Nanobody designs against a PepSY domain-containing protein from Elstera

The starting design was a 125-residue nanobody that sat with all three CDR loops against a helix and neighbouring loop residues of its target, a PepSY domain-containing protein from Elstera. Nothing was measured experimentally; all structures and binding effects are computed predictions.

Target sequence: MLRFASAALALTLIAGGASAATLCKPAATPVSEDSVREMLTGKGYKDLKFGKDDGCMEAKGHNAAGKRVEIYIDPANGQIVKVKGE

Starting nanobody: QVQLVESGGGLVQAGGSLRLACIASGRTSLINAMAWFRQAPGKEREFVAAITTYNDKTYYGESVKGRFTISRDNAKNTVYLQMNRLKPEDTAVYFCAADQGLVSNPRNEKNYDFWGQGTQVTVSS

Co-folded model of the target and the binder:
């Protein structure tokens, strides 16, 4: 009688820290960059360059006082969710 | 957090005029649209007028176009509804609404996250 010792190889998945929840969720149909630019320009922001960060649409530029800002926009609805630099 | 307080409601004779105001407080710099809706007893809430704050584009319900004017004073965080040539059919509670997103349809009440308590307008025949 051969006893096969099944060594269950427990693959310890290294869950590196708590999964960092992003500030925004990706949107299947995000608001357009053009509509966000119009809104931000109407609020007095200028020199806008768009990117993505933390799941959000990110706009980098200057506020009306000339301070450098980074603006985070929820791509699902166009809400401003964070402003850095103000 | 945005708070909205309506004022200017009351009793007026048919053919008269009334001016409503909606004062916004809290995080008002994030507001992108403000609107008026109305509800008469036993009826669904009806779109009246809207304004997008970043470009001042205006929108009107068909029943009020040409009689009502929406405007705003950004310095006071206030939106106005000038109501002219009032009819008994204009009798309703008027609600101010606001949204901080980009409204795809400013006529749709589901696009507005913040609401006032309403002000009564009564138009007597």
């Amino acid at each position: 009688m051969l006893r096969f010792a099944s060594a269950a190889l427990a693959l310890t998945l290294i869950a590196g820290g708590a999964s960092a929840a992003t500030l925004c969720k990706p949107a299947a149909t995000p608001v357009s960059e053009d509509s966000v630019r119009e809104m931000l320009t109407g609020k007095g922001y200028k020199d806008l360059k768009f990117g993505k960060d933390d799941g959000c649409m990110e706009a980098k530029g200057h506020n009306a006082a000339g301070k450098r800002v980074e603006i985070y926009i929820d791509p699902a609805n166009g809400q401003i969710v964070k402003v850095k630099g103000e | 957090q945005v708070q909205l307080v309506e004022s200017g409601g009351g009793l007026v004779q048919a053919g008269g005029s009334l001016r409503l105001a909606c004062i916004a407080s809290g995080r008002t710099s994030l507001i992108n649209a403000m609107a008026w809706f109305r509800q008469a007893p036993g009826k669904e809430r009806e779109f009246v007028a809207a304004i997008t704050t970043y470009n001042d584009k205006t929108y009107y319900g068909e029943s009020v176009k040409g009689r009502f004017t929406i405007s705003r004073d950004n310095a006071k965080n206030t939106v106005y509804l000038q109501m002219n040539r009032l009819k008994p059919e204009d009798t309703a509670v008027y609600f101010c609404a606001a949204d901080q997103g980009l409204v795809s349809n400013p006529r749709n009440e589901k696009n507005y996250d913040f609401w006032g308590q309403g002000t009564q307008v009564t138009v007597s025949s």

Numbering is sequential along each chain, not an antibody scheme. In CDR1, the backbones of Ser29 and Ile31 hydrogen-bonded to target Lys43, as did Asn32, which also rested on target Met39. Leu30 lay against target Ile80. In CDR2, Tyr54 covered target Glu38, Met39 and Gly42, and Asn55 hydrogen-bonded to Glu38. In CDR3, Gln100 leaned on target Gln79. Leu102 nestled among target Ser35, Val36, Met39 and Gly78, with a backbone-to-backbone hydrogen bond to target Asn77.

Each step mutated the nanobody and was compared with the running best, initially this design.

Step 1. Threonine in place of Ser29, methionine in place of Tyr54, phenylalanine in place of Leu102 and asparagine in place of Asp113 were predicted to be severely damaging. The model could not place the variant with confidence. Losing the ring over the target helix or crowding Leu102's site could have been responsible; Asp113 had only grazed target Gln79.

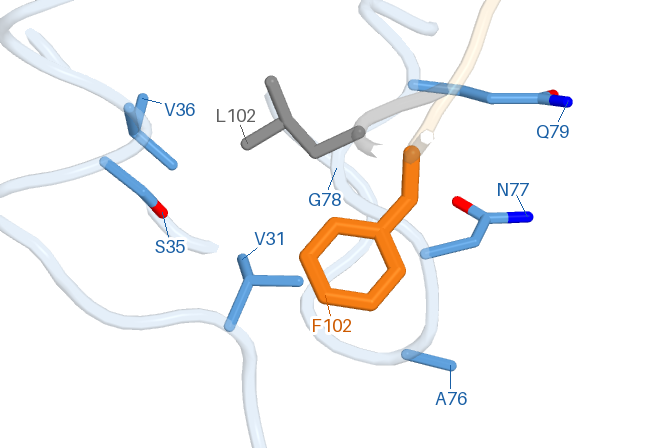
Phenylalanine in place of Leu102, overlaid on the earlier pose near target Ser35, Val36 and Gly78, with the old side chain gray, the new one orange and target residues blue. Dashes in these pictures mark polar contacts in a single prediction; the description keeps to bonds found in a majority of the models.

Step 2. With arginine in place of Tyr54, histidine in place of Gln100 and threonine in place of Gly101, predicted binding was sharply reduced. No reliable pose emerged. Arginine might seem a partner for target Glu38, but it removed the ring lying on Met39 and Gly42. Threonine also added bulk where glycine had skimmed the target's Asn77 to Gln79 loop, so the cause remained open.

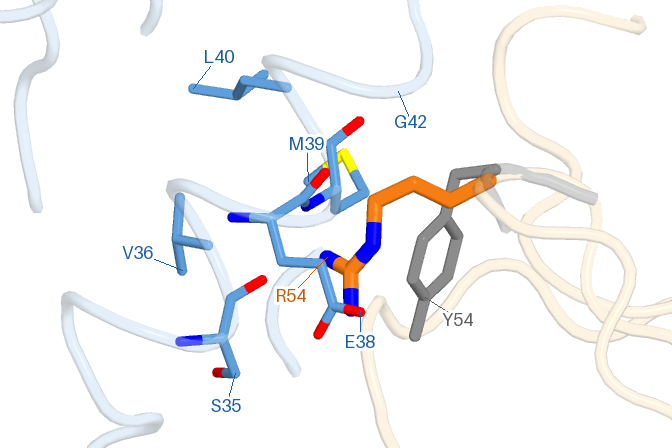
Arginine in place of Tyr54, overlaid on the earlier pose near target Glu38, Met39 and Gly42.

Step 3. A variant with tyrosine in place of Asn32, glycine in place of Asn55 and valine in place of Gly101 was far less likely to bind, by the model. Its position on the target was uncertain. It gave up the amides that had hydrogen-bonded to target Lys43 and Glu38, and put a branched side chain beside the target loop. Any of these could have contributed.

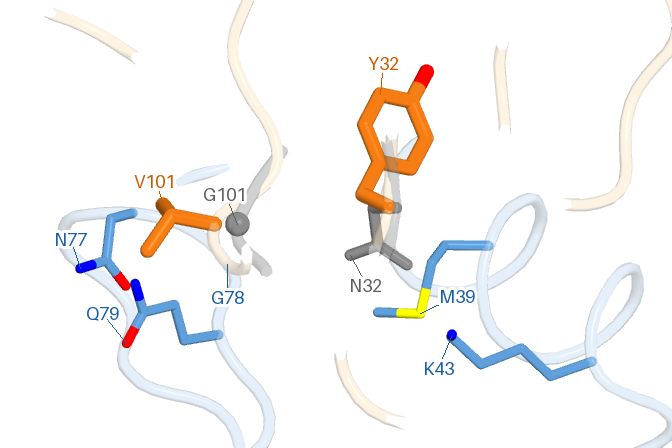
Tyrosine in place of Asn32 and valine in place of Gly101, overlaid on the earlier pose near target Met39, Lys43 and Asn77 to Gln79.

Step 4. Tyrosine in place of Leu30, glutamate in place of Asn32, isoleucine in place of Leu102 and asparagine in place of Asp113 came out far behind in the prediction. With no dependable pose, the new contacts were unknown. Both leucines had made nonpolar contacts, and even isoleucine, which branches closer to the backbone, might have fitted differently against target Val36 and Met39.

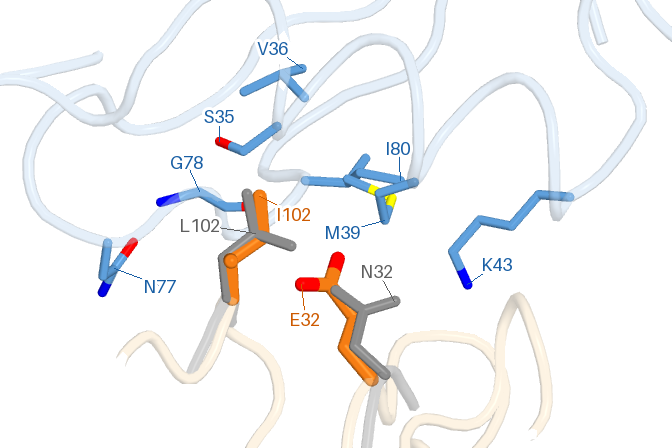
Isoleucine in place of Leu102 and glutamate in place of Asn32, with target Ser35, Val36, Met39 and Lys43.

Step 5. Leucine in place of Gly101, on its own, was expected to reduce affinity. Glycine had only brushed target Asn77, Gly78 and Gln79, whereas leucine pressed against Asn77 and Gln79. The neighbouring Gln100 switched from packing against Gln79 to hydrogen-bonding with it. The added contact brought no net benefit, perhaps because this stretch of CDR3 needed glycine's small size or backbone freedom.

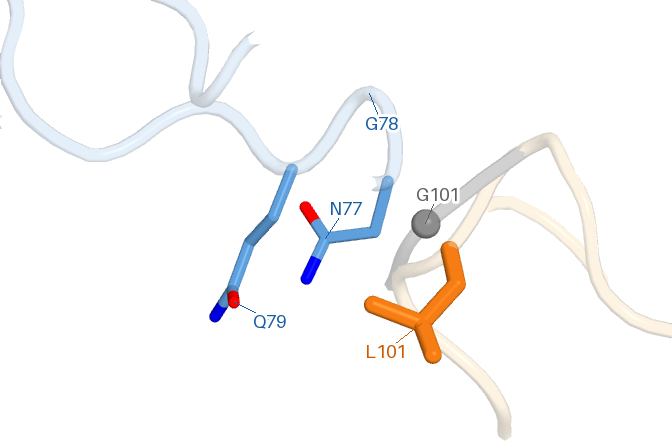
Leucine in place of Gly101, with target Asn77, Gly78 and Gln79.

Step 6. The combination of asparagine in place of Ser29, methionine in place of Leu30, lysine in place of Tyr54 and tyrosine in place of Asn55 was expected to reduce affinity greatly. No trustworthy arrangement was found. Both CDR2 contacts with target Glu38 had been altered at once, and moving the aromatic ring along by one position did not rescue the design.

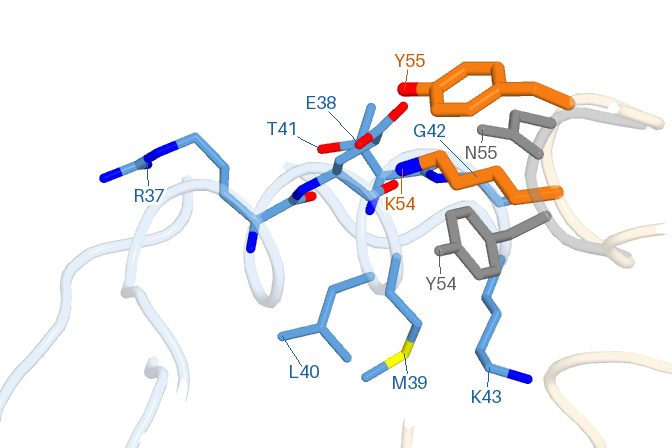
Lysine in place of Tyr54 and tyrosine in place of Asn55, overlaid on the earlier pose near target Glu38, Met39 and Gly42.

Step 7. Aspartate in place of Asn32 was enough to leave predicted binding greatly reduced. The model no longer settled on a pose. Aspartate has nearly asparagine's shape and might have been expected to attract target Lys43. However, Asn32 had also lain against Met39, and a charge may have been costly to bury there. Losing the amide's hydrogen-bond donor was another possible cause.

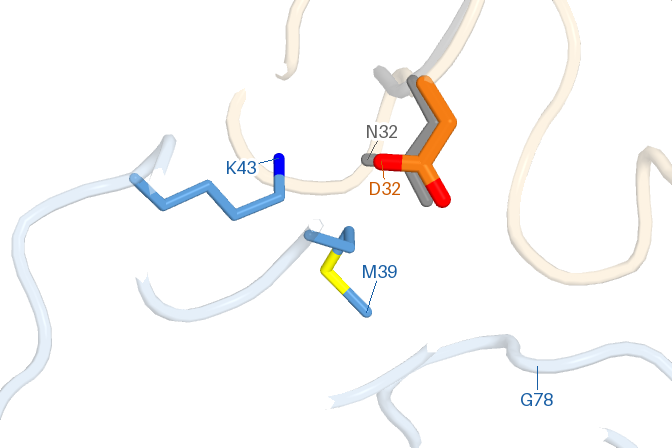
Aspartate in place of Asn32, overlaid on the earlier pose near target Met39, Lys43 and Gly78.

Step 8. A variant with aspartate in place of Ser29, arginine in place of Lys57, leucine in place of Thr58 and lysine in place of Ser104 came out ahead in the prediction. Asp29 kept the hydrogen bond to target Lys43, which used the backbone and so did not require serine. The other positions made no lasting target contact before or after, leaving the gain unexplained. All four mutations entered the running best.

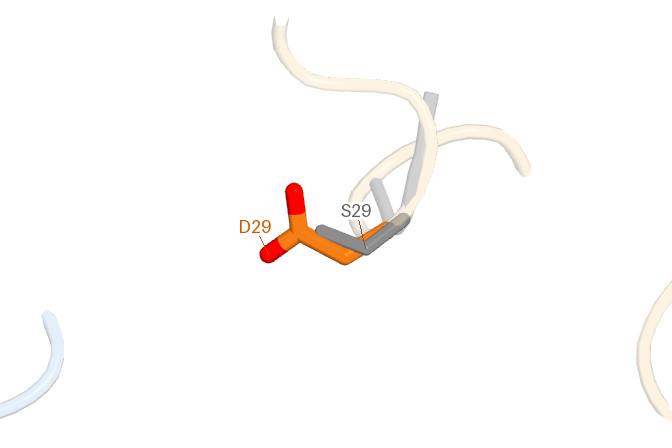
Aspartate in place of Ser29, with no target residue near enough to be drawn.

Step 9. Histidine in place of Tyr54 made the nanobody much less likely to bind, by the model. The new ring still lay on target Glu38 and Met39 but no longer reached Gly42. A glycine leaves an open patch on a helix that a broad ring can cover, and the smaller, more polar histidine probably covered this surface less well.

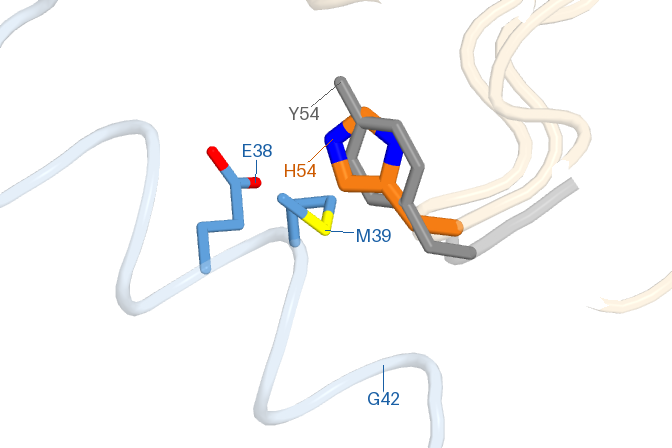
Histidine in place of Tyr54, with target Glu38, Met39 and Gly42.

Step 10. Tryptophan in place of Asn32 was predicted to be highly damaging. The complex lost its well-defined pose. The large indole probably could not fit where asparagine had touched target Met39 and hydrogen-bonded to Lys43. Together with step 7, this suggested that both size and hydrogen-bonding chemistry mattered here.

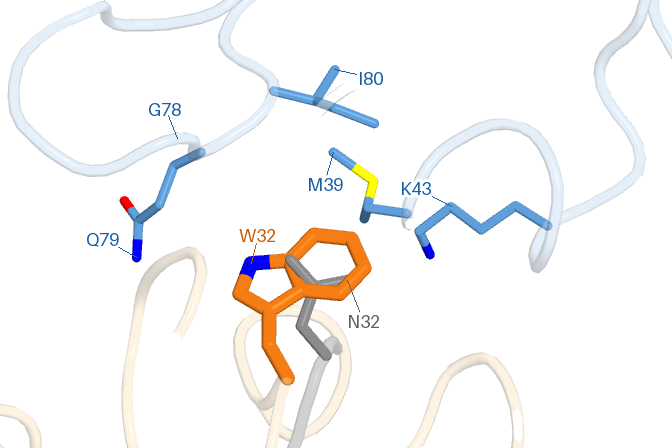
Tryptophan in place of Asn32, with target Met39, Lys43 and Gly78 to Ile80.

Step 11. Valine in place of Thr52, leucine in place of Gln100 and tyrosine in place of Pro106 were together expected to enhance affinity. Leu100 rested on target Gln79 as glutamine had, offering a nonpolar surface, while positions 52 and 106 still had no steady target contact. Elsewhere, the nanobody's Arg57 gained a salt bridge with target Glu38. Either difference might have helped, though no mutation was isolated. This variant became the running best.

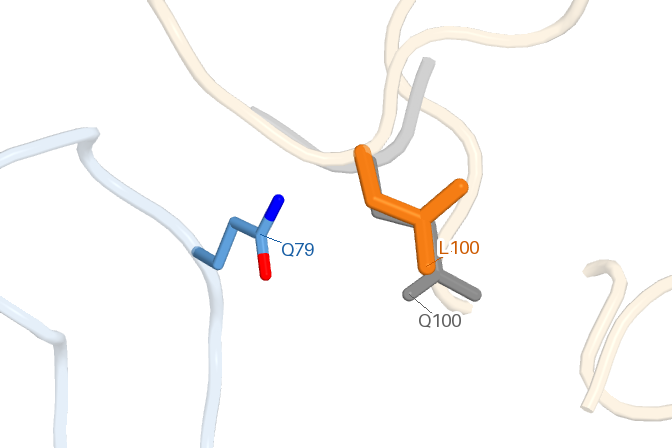
Leucine in place of Gln100, with target Gln79.

Step 12. Leucine in place of Asp29, isoleucine in place of Leu30, leucine in place of Ile31 and glycine in place of Lys104 left predicted binding steeply reduced. The placement became unreliable. Positions 29 and 31 had held target Lys43 through their backbones, with Leu30 on target Ile80 between them. Changing three consecutive side chains may have reshaped CDR1, although an indirect effect of Gly104 was also possible.

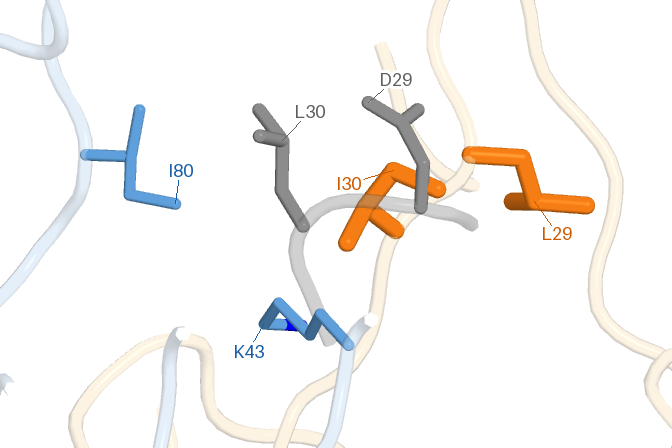
Isoleucine in place of Leu30 and leucine in place of Asp29, overlaid on the earlier pose near target Lys43 and Ile80.

Step 13. Leucine in place of Asp99 was predicted to be advantageous. Neither residue touched the target consistently, and the salt bridge from Arg57 to target Glu38 disappeared, so the contacts did not explain the gain. Removing a charge at the base of CDR3 may have favoured the loop's bound shape. Leu99 was carried into the running best.

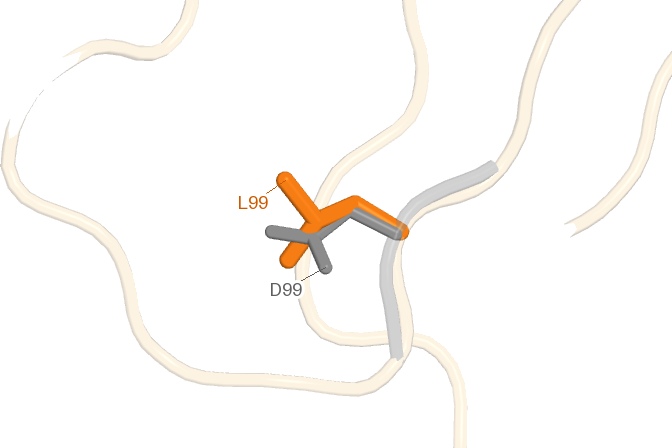
Leucine in place of Asp99, with no target residue close enough to appear.

Step 14. With serine in place of Asn32, proline in place of Tyr54, isoleucine in place of Leu100 and phenylalanine in place of Leu102, the design fell far behind in the prediction. It had no convincing pose. The mutations replaced the side chains that had surrounded target Met39 from all three CDRs, and altered the contact with Gln79. Their separate effects could not be distinguished.

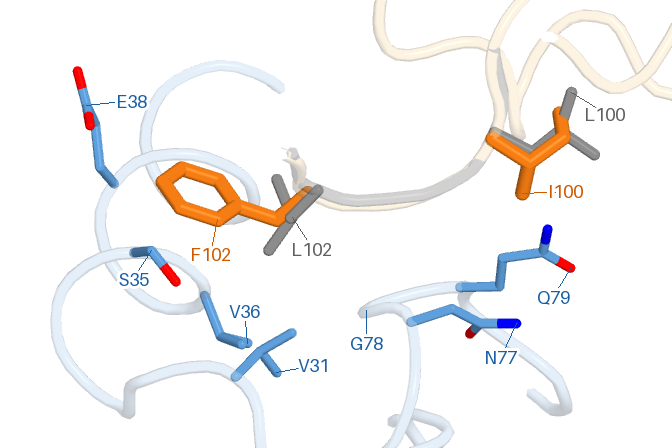
Phenylalanine in place of Leu102 and isoleucine in place of Leu100, overlaid on the earlier pose near target Ser35, Val36 and Gln79.

Step 15. Valine in place of Leu100, arginine in place of Leu102 and serine in place of Asp113 were expected to reduce affinity substantially. Val100 still touched target Gln79. Arg102 kept the backbone bond to target Asn77 and lay against that residue, but abandoned Ser35, Val36, Met39 and Gly78, suggesting that a charged chain suited this largely nonpolar site poorly. Ser113 also lost the hydrogen bond that Asp113 made to Gln79 in the running best.

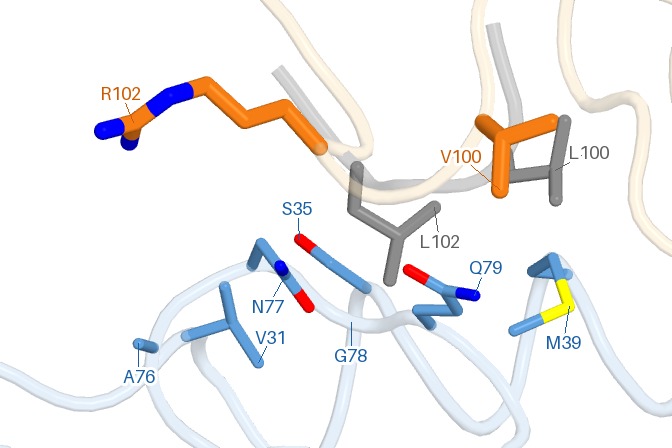
Arginine in place of Leu102 and valine in place of Leu100, with target Ser35, Met39 and Asn77 to Gln79.

Step 16. Isoleucine in place of Leu30, serine in place of Tyr54, threonine in place of Leu100 and phenylalanine in place of Leu102 proved heavily damaging in the prediction. The model found no secure placement. Serine was probably too small to replace tyrosine's cover of the target helix. Phe102 again appeared in a losing variant, but always alongside a replacement of Tyr54, so its own cost remained unknown.

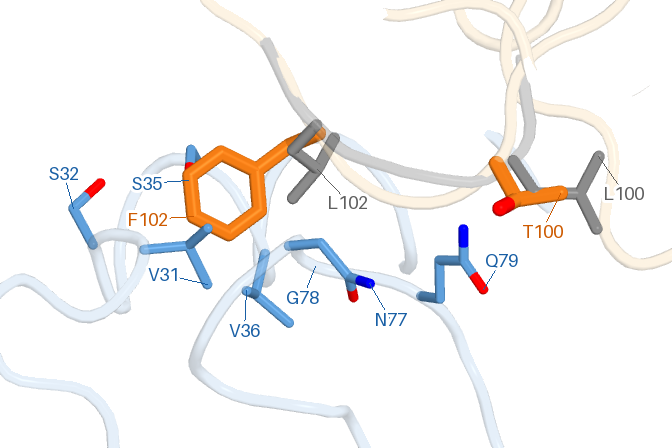
Phenylalanine in place of Leu102 and threonine in place of Leu100, overlaid on the earlier pose near target Ser35, Val36 and Gln79.

Step 17. Given arginine in place of Leu30, glutamine in place of Asn55 and glycine in place of Leu100, the nanobody was less likely to bind, by the model. Arg30 stayed on target Ile80 and added a hydrogen bond to the backbone of target Val81, while Gln55 preserved the bond to Glu38. Gly100 only skimmed target Gly78 and Gln79, so the lost leucine packing may have outweighed the new bond.

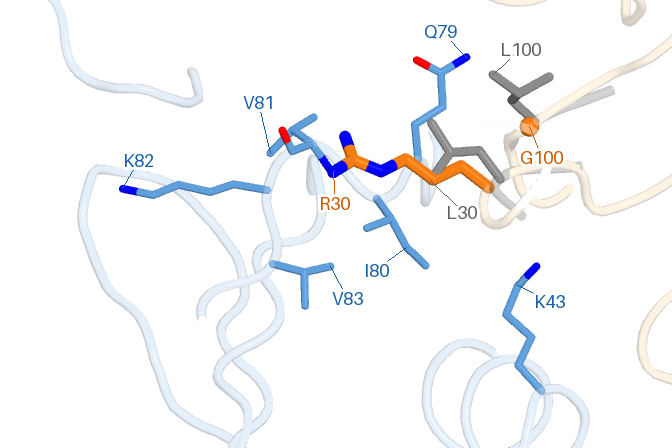
Arginine in place of Leu30 and glycine in place of Leu100, with target Gln79, Ile80 and Val81.

The best design overall came from step 13. It had a confidently modelled interface and came out far ahead of the start in the prediction, carrying Asp29, Val52, Arg57, Leu58, Leu99, Leu100, Lys104 and Tyr106.

Final nanobody: QVQLVESGGGLVQAGGSLRLACIASGRTDLINAMAWFRQAPGKEREFVAAIVTYNDRLYYGESVKGRFTISRDNAKNTVYLQMNRLKPEDTAVYFCAALLGLVKNYRNEKNYDFWGQGTQVTVSS

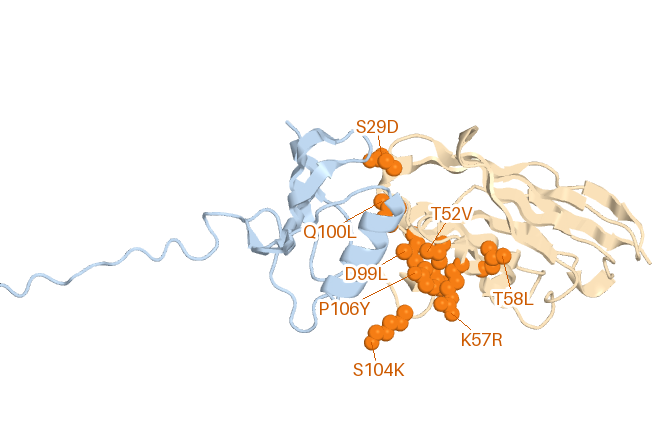
The whole final complex, with the target pale blue, the nanobody pale orange and side chains that differ from the start as orange spheres.

The predictions favoured keeping the nanobody's contacts around target Met39: a small neutral amide at position 32 that also reached Lys43, tyrosine's broad ring at 54 extending to Gly42, and leucine at 102 between helix and loop. Single mutations supported Asn32 and Tyr54, whereas the case for Leu102 rested on combined changes. Around this core, the favoured design held target Lys43 through the CDR1 backbone, Ile80 through Leu30, Glu38 through the amide of Asn55, and Gln79 through Leu100 packing and an Asp113 hydrogen bond.

The predictions disfavoured aspartate or tryptophan at 32, histidine at 54, leucine at 101 and, less certainly, a charge at 102. Extra contacts did not guarantee better predicted binding. The gains came in designs that kept Asn32, Tyr54, Gly101 and Leu102 while mostly changing residues with no steady target contact, with leucine at 99 the one individually demonstrated improvement in the model.